# A minibinder against a clostridial Spo0A homolog

The surface this binder covers is a stretch of helix and its neighboring strands and loops on a stage 0 sporulation protein A homolog from Clostridia. It mixes greasy side chains with charged ones, many of them acidic. The binder, a 64-residue minibinder, meets it with helices 3 and 4.

Target sequence: MRILVIEDEKRLAFTLADMIGGAGYYTDISHDGAEGLDLAKTGIYDATVLDVMLPGMDGYKVLEKLRSARNMAPVLMLTARSELADRVRGLDAGADYYLTKPFATEEFLACLRTVLRRHGDIAPDTLSFGDLILTPSTPVFICGENSVSLSARELELMSLLIQNSSQYLPKETILLKVWGYDANVNSNSVEAYISFLRKKLSLLGSCVSICVMRNIGYKLEVSL

Starting binder: MSVEELFRIIIELYESGRYEEAKKLIRKFKSDGLFDEFLRELAKYYNVTAIIAMIRVIRKVENR

Here is the predicted structure of the unmutated complex.
């Protein structure tokens, strides 16, 4: 998962990035509301951490512009104040969550996890497709009485395919969502992990297969 | 104009030092209501590093 931080104060921005990185997420920082808005509109981020107090285009204006463009990407607002008027303004602008400064690392990460969970993150109790059950917490891949364990990358890739089972996902989208900012990972990593998952599906005896359409992407299908 | 054509043209203009031409092109796409679609479609063609670099080029051009 990849998180955008929009925060003009460099020390706080680096602290937030360290907290997010320590939780196992990729992060990018923008110190500018207008740049942050354009970055958020690309759809490459799973959530945005947005400080209210930004020079020029403040955080409320950034959020308002995102929601006016019908962009519903998850947003966690940071504010120095928790007054009712500030909460109402944030909710009217379409914030998903609202965190008052100062905050503990654990408090911040709990809010971030909540924001990610509401938008179909990798943390559901179980995922299912066809005869498969995926338990992300273990992680275990189950078909009937058979099971196999998954690596972290295999879990992320399989969860993404299940959550998007209605469409082909382009290889580049998979690379972004599963490998994130690690841009030095070549596209062969996607193909290698697809191969690993196909082998595990075969070991499980599942009716589910990972289909490929050349130059389009990957999709789960149930075979007869 | 395709997303890949626009991406390439902006980079070429910026690297050539033709900032006013790049600025006019970006302004035109914004005024035509096409810029948000361009941003949304970048991930279809480019990796994260290239997307972030493009956004930062656009900001540098607009701030000139």
């Amino acid at each position: 998962m990849r998180i955008l931080v929009i925060e003009d104060e460099k020390r706080l921005a680096f602290t937030l990035a360290d907290m997010i990185g320590g939780a196992g997420y990729y992060t990018d920082i923008s110190h500018d509301g207008a740049e942050g808005l354009d970055l958020a509109k690309t759809g490459i981020y799973d959530a945005t951490v947005l400080d209210v107090m930004l020079p020029g285009m403040d955080g409320y204006k950034v959020l308002e512009k995102l929601r006016s463009a019908r962009n519903m990407a998850p947003v966690l607002m940071l504010t120095a104040r928790s007054e009712l008027a500030d909460r109402v303004r944030g909710l009217d602008a379409g914030a998903d969550y609202y965190l008052t400064k100062p905050f503990a690392t654990e408090e911040f990460l709990a809010c971030l996890r909540t924001v990610l969970r509401r938008h179909g993150d990798i943390a559901p109790d179980t995922l299912s497709f066809g005869d498969l059950i995926l338990t992300p917490s273990t992680p275990v891949f189950i078909c009937g009485e058979n099971s196999v364990s998954l690596s972290a990358r295999e879990l992320e890739l399989m969860s993404l395919l299940i959550q998007n089972s209605s469409q082909y996902l382009p290889k580049e989208t998979i690379l972004l969502k599963v490998w994130g900012y690690d841009a030095n990972v070549n596209s062969n990593s996607v193909e290698a992990y697809i191969s690993f998952l196909r082998k595990k599906l075969s070991l499980l005896g599942s009716c589910v297969s990972i289909c490929v359409m050349r130059n389009i992407g990957y999709k789960l299908e149930v075979s007869l | 104009m395709s997303v890949e054509e626009l991406f390439r043209i902006i980079i070429e203009l910026y690297e050539s030092g033709r900032y006013e031409e790049a600025k006019k092109l970006i302004r035109k796409f914004k005024s035509d209501g096409l810029f948000d679609e361009f941003l949304r479609e970048l991930a279809k063609y480019y990796n994260v590093t290239a997307i972030i670099a493009m956004i930062r080029v656009i900001r540098k051009v607009e701030n000139r």

Every structure and outcome here is computed, and none has been checked by experiment. All mutations are in the binder. Each trial modifies the running best, initially the starting binder, and its mutations are carried forward only if the variant is predicted to be better.

## Around the target's helix and strands

Q: Is L42A an upgrade?

A: No, it is predicted to be a large downgrade. Binder L42, in helix 3, only grazes target T42, yet with alanine there the binder finds no reliable placement. So faint a contact hardly explains the loss. The leucine may instead support the binder's own fold.

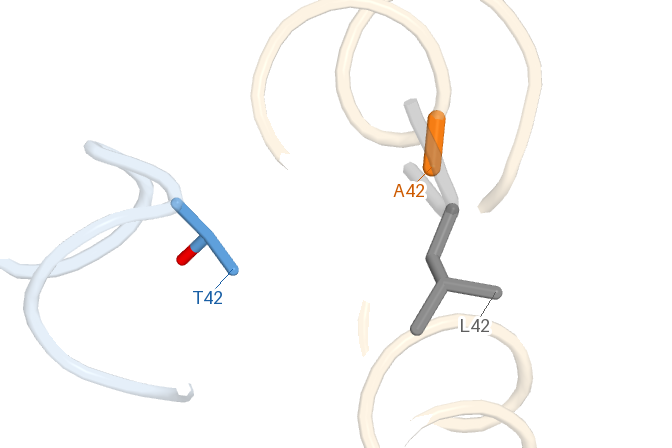
Binder mutation L42A beside target T42, with the old side chain in gray, the new one in orange and target residues in blue. Only one of the repeated predictions is pictured each time, with dashes for its possible hydrogen bonds; the text counts only contacts that most of the models share.

Q: If V48W were the only difference from the running best, would binding remain the same?

A: No, it is predicted to decrease. Binder V48, early in helix 4, rests against target R2 and I44, and tryptophan touches the same pair. The contacts do not account for the decline, though the bulky ring may fit awkwardly while gaining no new partner.

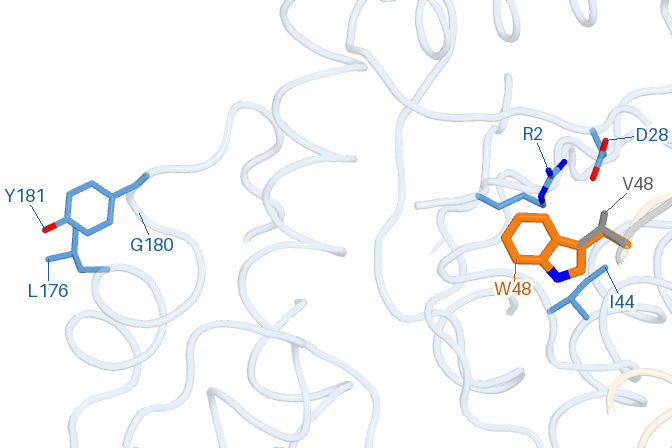
V48W among target R2, D28, I44 and Y181.

Q: Would the R59Q variant hurt the binder's grip on the target?

A: Yes, predicted binding weakens greatly. Binder R59, in helix 4, forms a salt bridge with target D32 and lies against A34 and E35. Glutamine hydrogen-bonds to D32 and still touches E35, but loses A34. A shorter, neutral side chain probably serves this acidic patch less well.

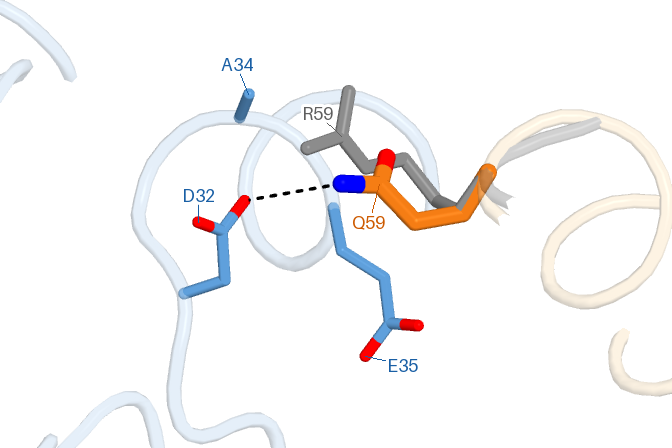
R59Q near target D32, A34 and E35, with the old binder laid onto the new pose.

Q: Would you expect F35Q to loosen this binder's hold on the target?

A: Yes, the modelled hold loosens sharply. Binder F35, in helix 3, just brushes target D38, and the glutamine variant has no dependable binding pose. The ring may matter for how the binder's helices sit together, something its light target contact would not reveal.

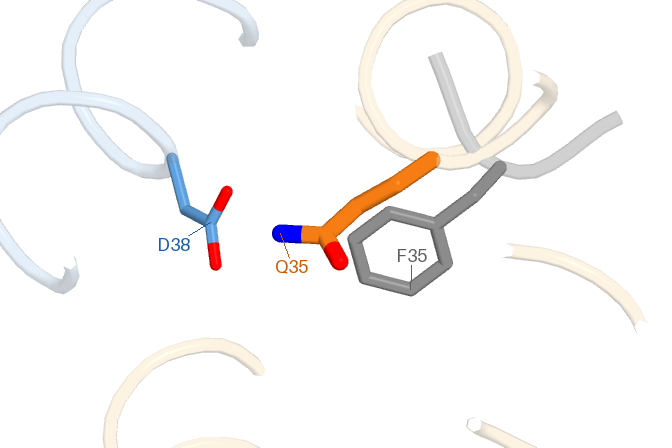
F35Q beside target D38, with the variant laid onto the earlier design's pose.

## Where helices 3 and 4 face the target

Q: Is T49P an upgrade?

A: Yes, a predicted upgrade, and it becomes the running best. Neither threonine nor proline at binder position 49 keeps a steady target contact, and binder L39 even loses its contact with target T42, so contacts do not explain the gain. Proline often suits the first turn of a helix and may steady the start of helix 4.

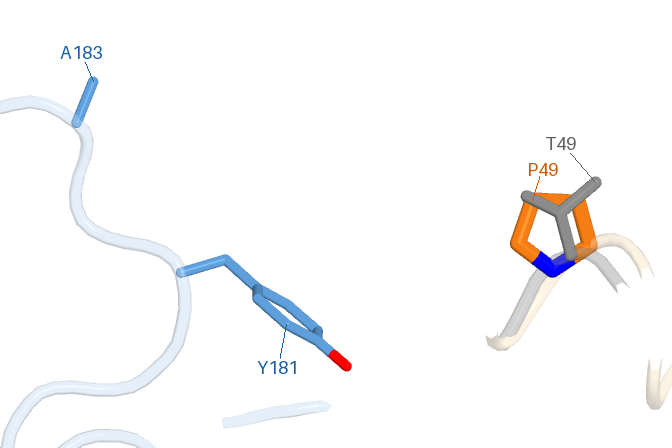
T49P with target Y181 and A183.

Q: If D36S were the only difference from the running best, would binding remain the same?

A: No, it is computed to fall steeply. Binder D36, in helix 3, lies against target K41 and forms a salt bridge with it. Serine offers only a hydrogen bond, and the binder shifts, although its L39 regains target T42. The lysine appears to need an oppositely charged partner.

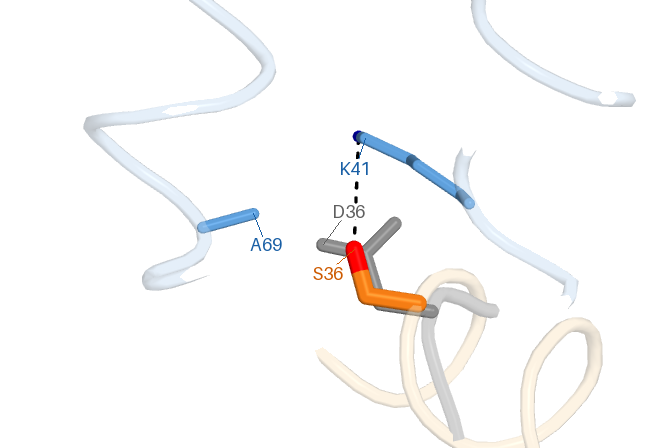
D36S near target K41 and A69.

Q: Would the variant with R40S, A43V and V48G hurt the binder's grip on the target?

A: Yes, the predicted grip is far weaker. Binder position 40 skims target K41 and T42 both before and after. V43 presses on target I44 more than alanine does, while G48 loses target R2 and scarcely reaches I44. The pose moves, bringing binder I52 against I44. Stripping the side chain from position 48 is a plausible cause, but the three mutations cannot be separated.

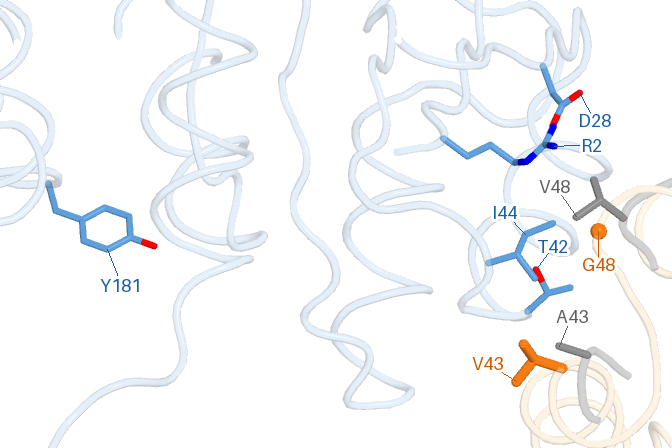
V48G and A43V with target R2, D28, T42, I44 and Y181.

## The acidic patch and its neighbors

Q: Would you expect R56N to loosen this binder's hold on the target?

A: Yes, the predicted hold loosens drastically. Binder R56, in helix 4, hydrogen-bonds to the backbone of target I29 and forms a salt bridge with E35. With asparagine, no trustworthy pose emerges. Arginine's length and charge let it do both jobs at once, and a short, neutral amide probably cannot.

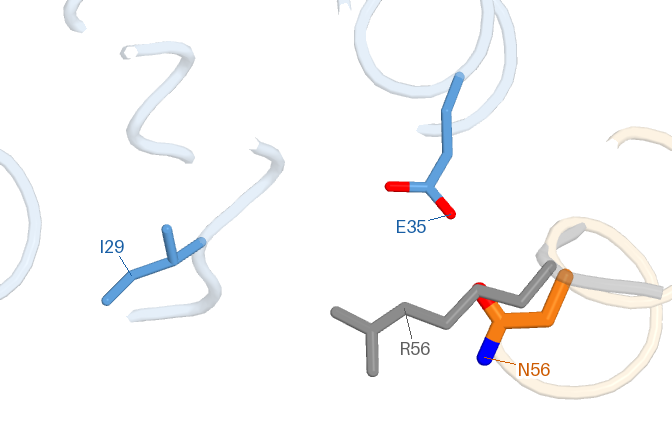
R56N with target I29 and E35.

Q: Is the combination of I51L, I58K and R59Q an upgrade?

A: No, it is a large predicted downgrade. In the running best, binder I51 sits against target T42 and I44, I58 grazes D38, and R59 bridges to D32 while touching E35. The variant has no reliable pose. R59Q is costly alone in the starting design and may be enough here, so we learn little about the other two.

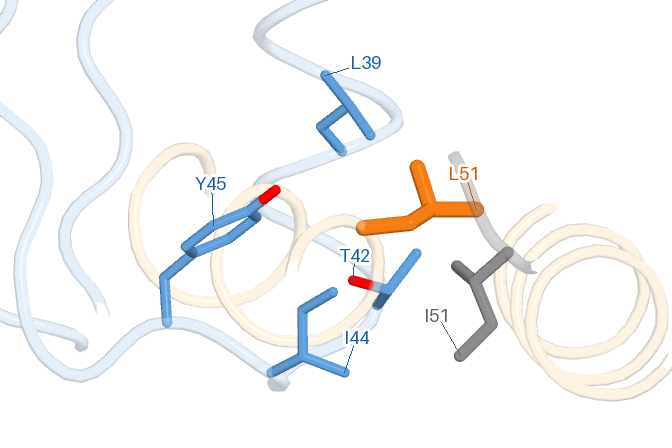
I51L with target L39, T42, I44 and Y45, the variant laid onto the earlier design's pose.

Q: If I51M, R56S and R59K were the only differences from the running best, would binding remain the same?

A: No, it is predicted to drop sharply, with no convincing placement left. The mutations disturb binder I51's contact with target T42 and I44, R56's bonds to I29 and E35, and R59's bridge to D32. Serine likely shares asparagine's shortcomings at position 56, but no single mutation can be assigned the loss.

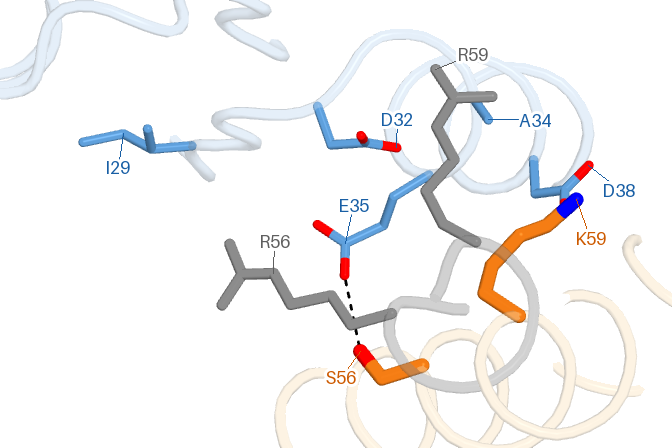
R59K and R56S with target I29, D32, A34, E35 and D38.

Q: Would the variant with F35L, D36N and R59K hurt the binder's grip on the target?

A: Yes, modelled binding weakens severely and the pose becomes uncertain. The binder gives up the ring beside target D38, the negative charge paired with K41, and the arginine paired with D32. Each swap looks conservative, and lysine even keeps its charge, yet together they are poorly tolerated. Their separate costs remain unknown.

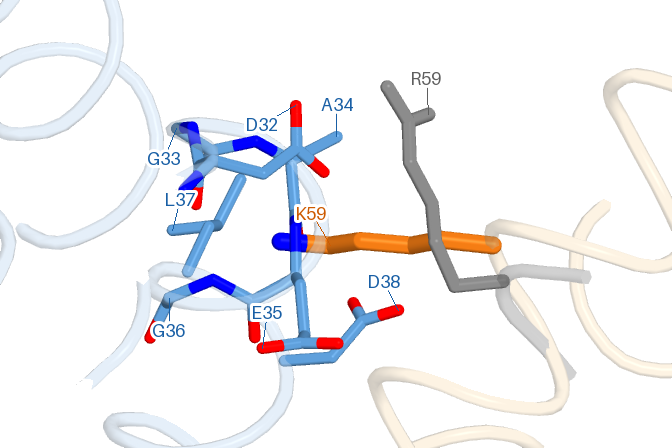
R59K beside target D32, A34, E35 and D38, with the variant laid onto the earlier design's pose.

## The face formed by target D38, K41, T42 and I44

Q: Would you expect L39T to loosen this binder's hold on the target?

A: Yes, the computed hold is much looser. Binder L39, in helix 3, nestles against target D38 and K41, and with threonine the binder has no settled position. Even charged residues have carbon stems that a leucine can cover. Threonine, shorter and more polar, probably covers them poorly.

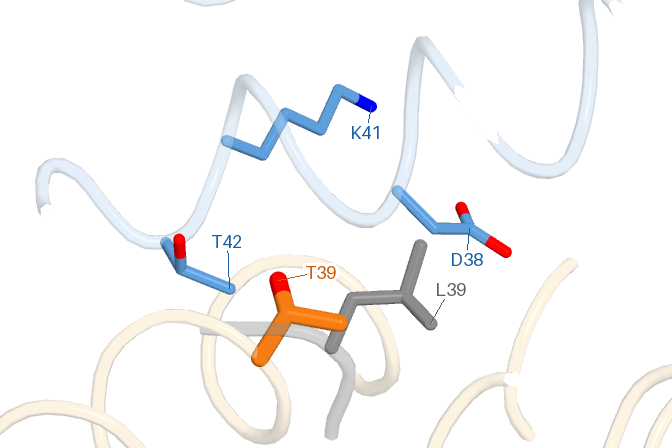
L39T with target D38, K41 and T42.

Q: Is F35M an upgrade?

A: No, the prediction is a large downgrade. Binder F35's light touch on target D38 gives way to no steady contact, and the pose shifts. Taken with F35Q, this suggests that a flexible chain, polar or greasy, is a poor substitute for a flat, rigid ring.

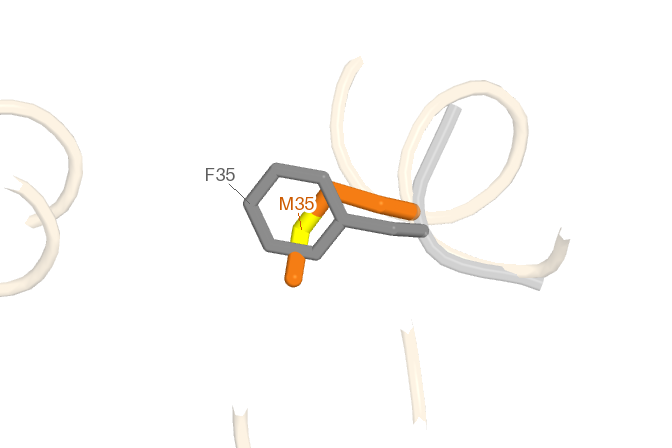
F35M with the old binder laid onto the new pose and no target residue close enough to draw.

Q: If F35Y, I51V and I55V were the only differences from the running best, would binding remain the same?

A: No, it is predicted to increase, and all three join T49P in the running best. Where phenylalanine only brushes target D38, binder Y35 lies against it and makes a hydrogen bond. V51 retains target T42 and I44. V55 keeps target D38 and L39 but loses T42, while binder I52 gains I44. Keeping the ring and adding a hydroxyl is an appealing explanation, but the smaller valines may also help the helices settle, so the credit belongs to the set.

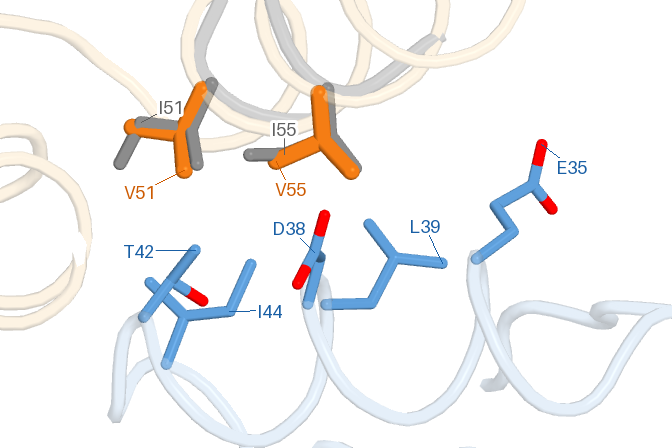
I55V and I51V with target E35, D38, L39, T42 and I44, the old binder laid onto the new pose.

Q: Would the A43P variant hurt the binder's grip on the target?

A: Yes, predicted binding weakens. Binder A43 lightly touches target T42 and I44, and proline makes fuller contact with both, so lost contact is not the explanation. Proline lacks a backbone NH, and this far into helix 3 it may distort the helix.

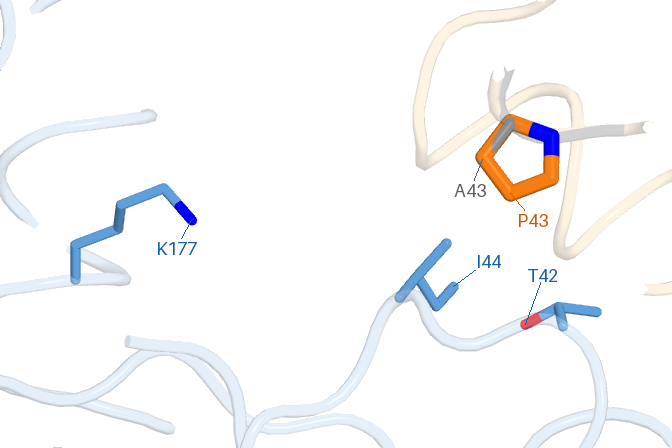
A43P with target T42, I44 and K177.

Q: Would you expect L39F, A43G and V51I together to loosen this binder's hold on the target?

A: Yes, the predicted hold loosens greatly. Binder F39 touches target D38, K41 and T42, as leucine does, and I51 keeps valine's partners, T42 and I44. G43 loses alanine's faint contacts. These small differences explain little. Crowding by the larger side chains or a helix loosened by glycine could contribute, but neither is tested alone.

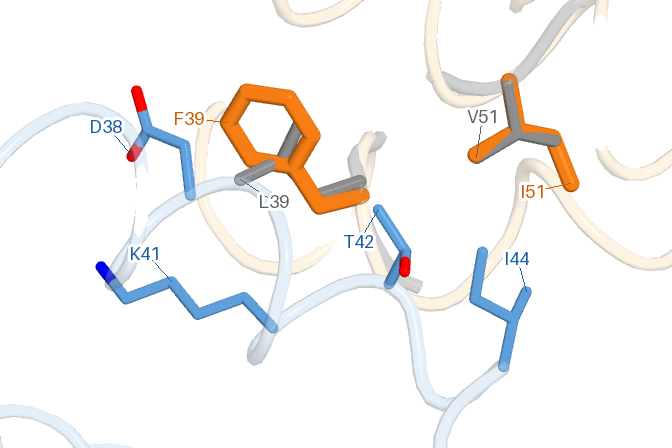
L39F and V51I with target D38, K41, T42 and I44.

## What this surface wants from a binder

The overall best design carries F35Y, T49P, I51V and I55V. It is predicted to bind far better than the starting binder, with a confidently modelled interface.

Final binder: MSVEELFRIIIELYESGRYEEAKKLIRKFKSDGLYDEFLRELAKYYNVPAVIAMVRVIRKVENR

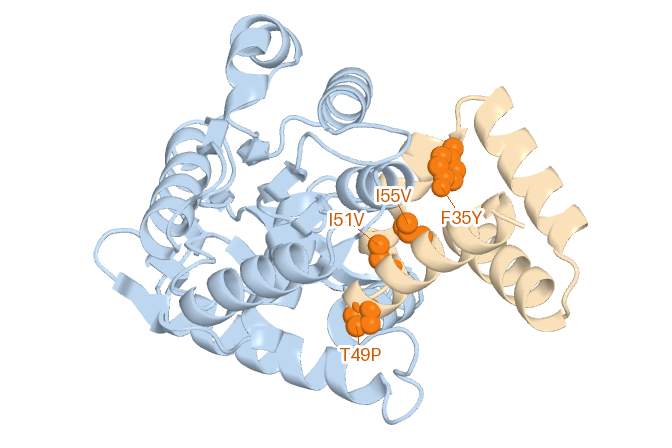
The whole final complex, with the target in pale blue, the binder in pale orange and the side chains that differ from the start as orange spheres.

The predictions favor a greasy center bordered by well-matched charges. Binder L39, V51, I52 and V55 cover target D38, L39, T42 and I44 between them, with binder V48 reaching target R2 and binder F7 touching target Y181. Medium-sized aliphatic side chains suit the center.

Around it, they favor an acid at binder position 36 for target K41 and an arginine at 56 for target I29's backbone and E35. Arginine is also preferred at 59, although in the final model it lies against target A34 and E35 without the earlier bridge to D32. Position 35 appears to need an aromatic ring, with tyrosine able to hydrogen-bond to target D38. Binder E62 remains near the like charge of D38, a possible weakness that no trial tests.

The predictions also favor keeping binder L42 and P49, despite their little or no target contact. They argue against neutralizing binder positions 36, 56 or 59, and against a small polar residue at 39, a flexible chain at 35, tryptophan at 48 or proline at 43.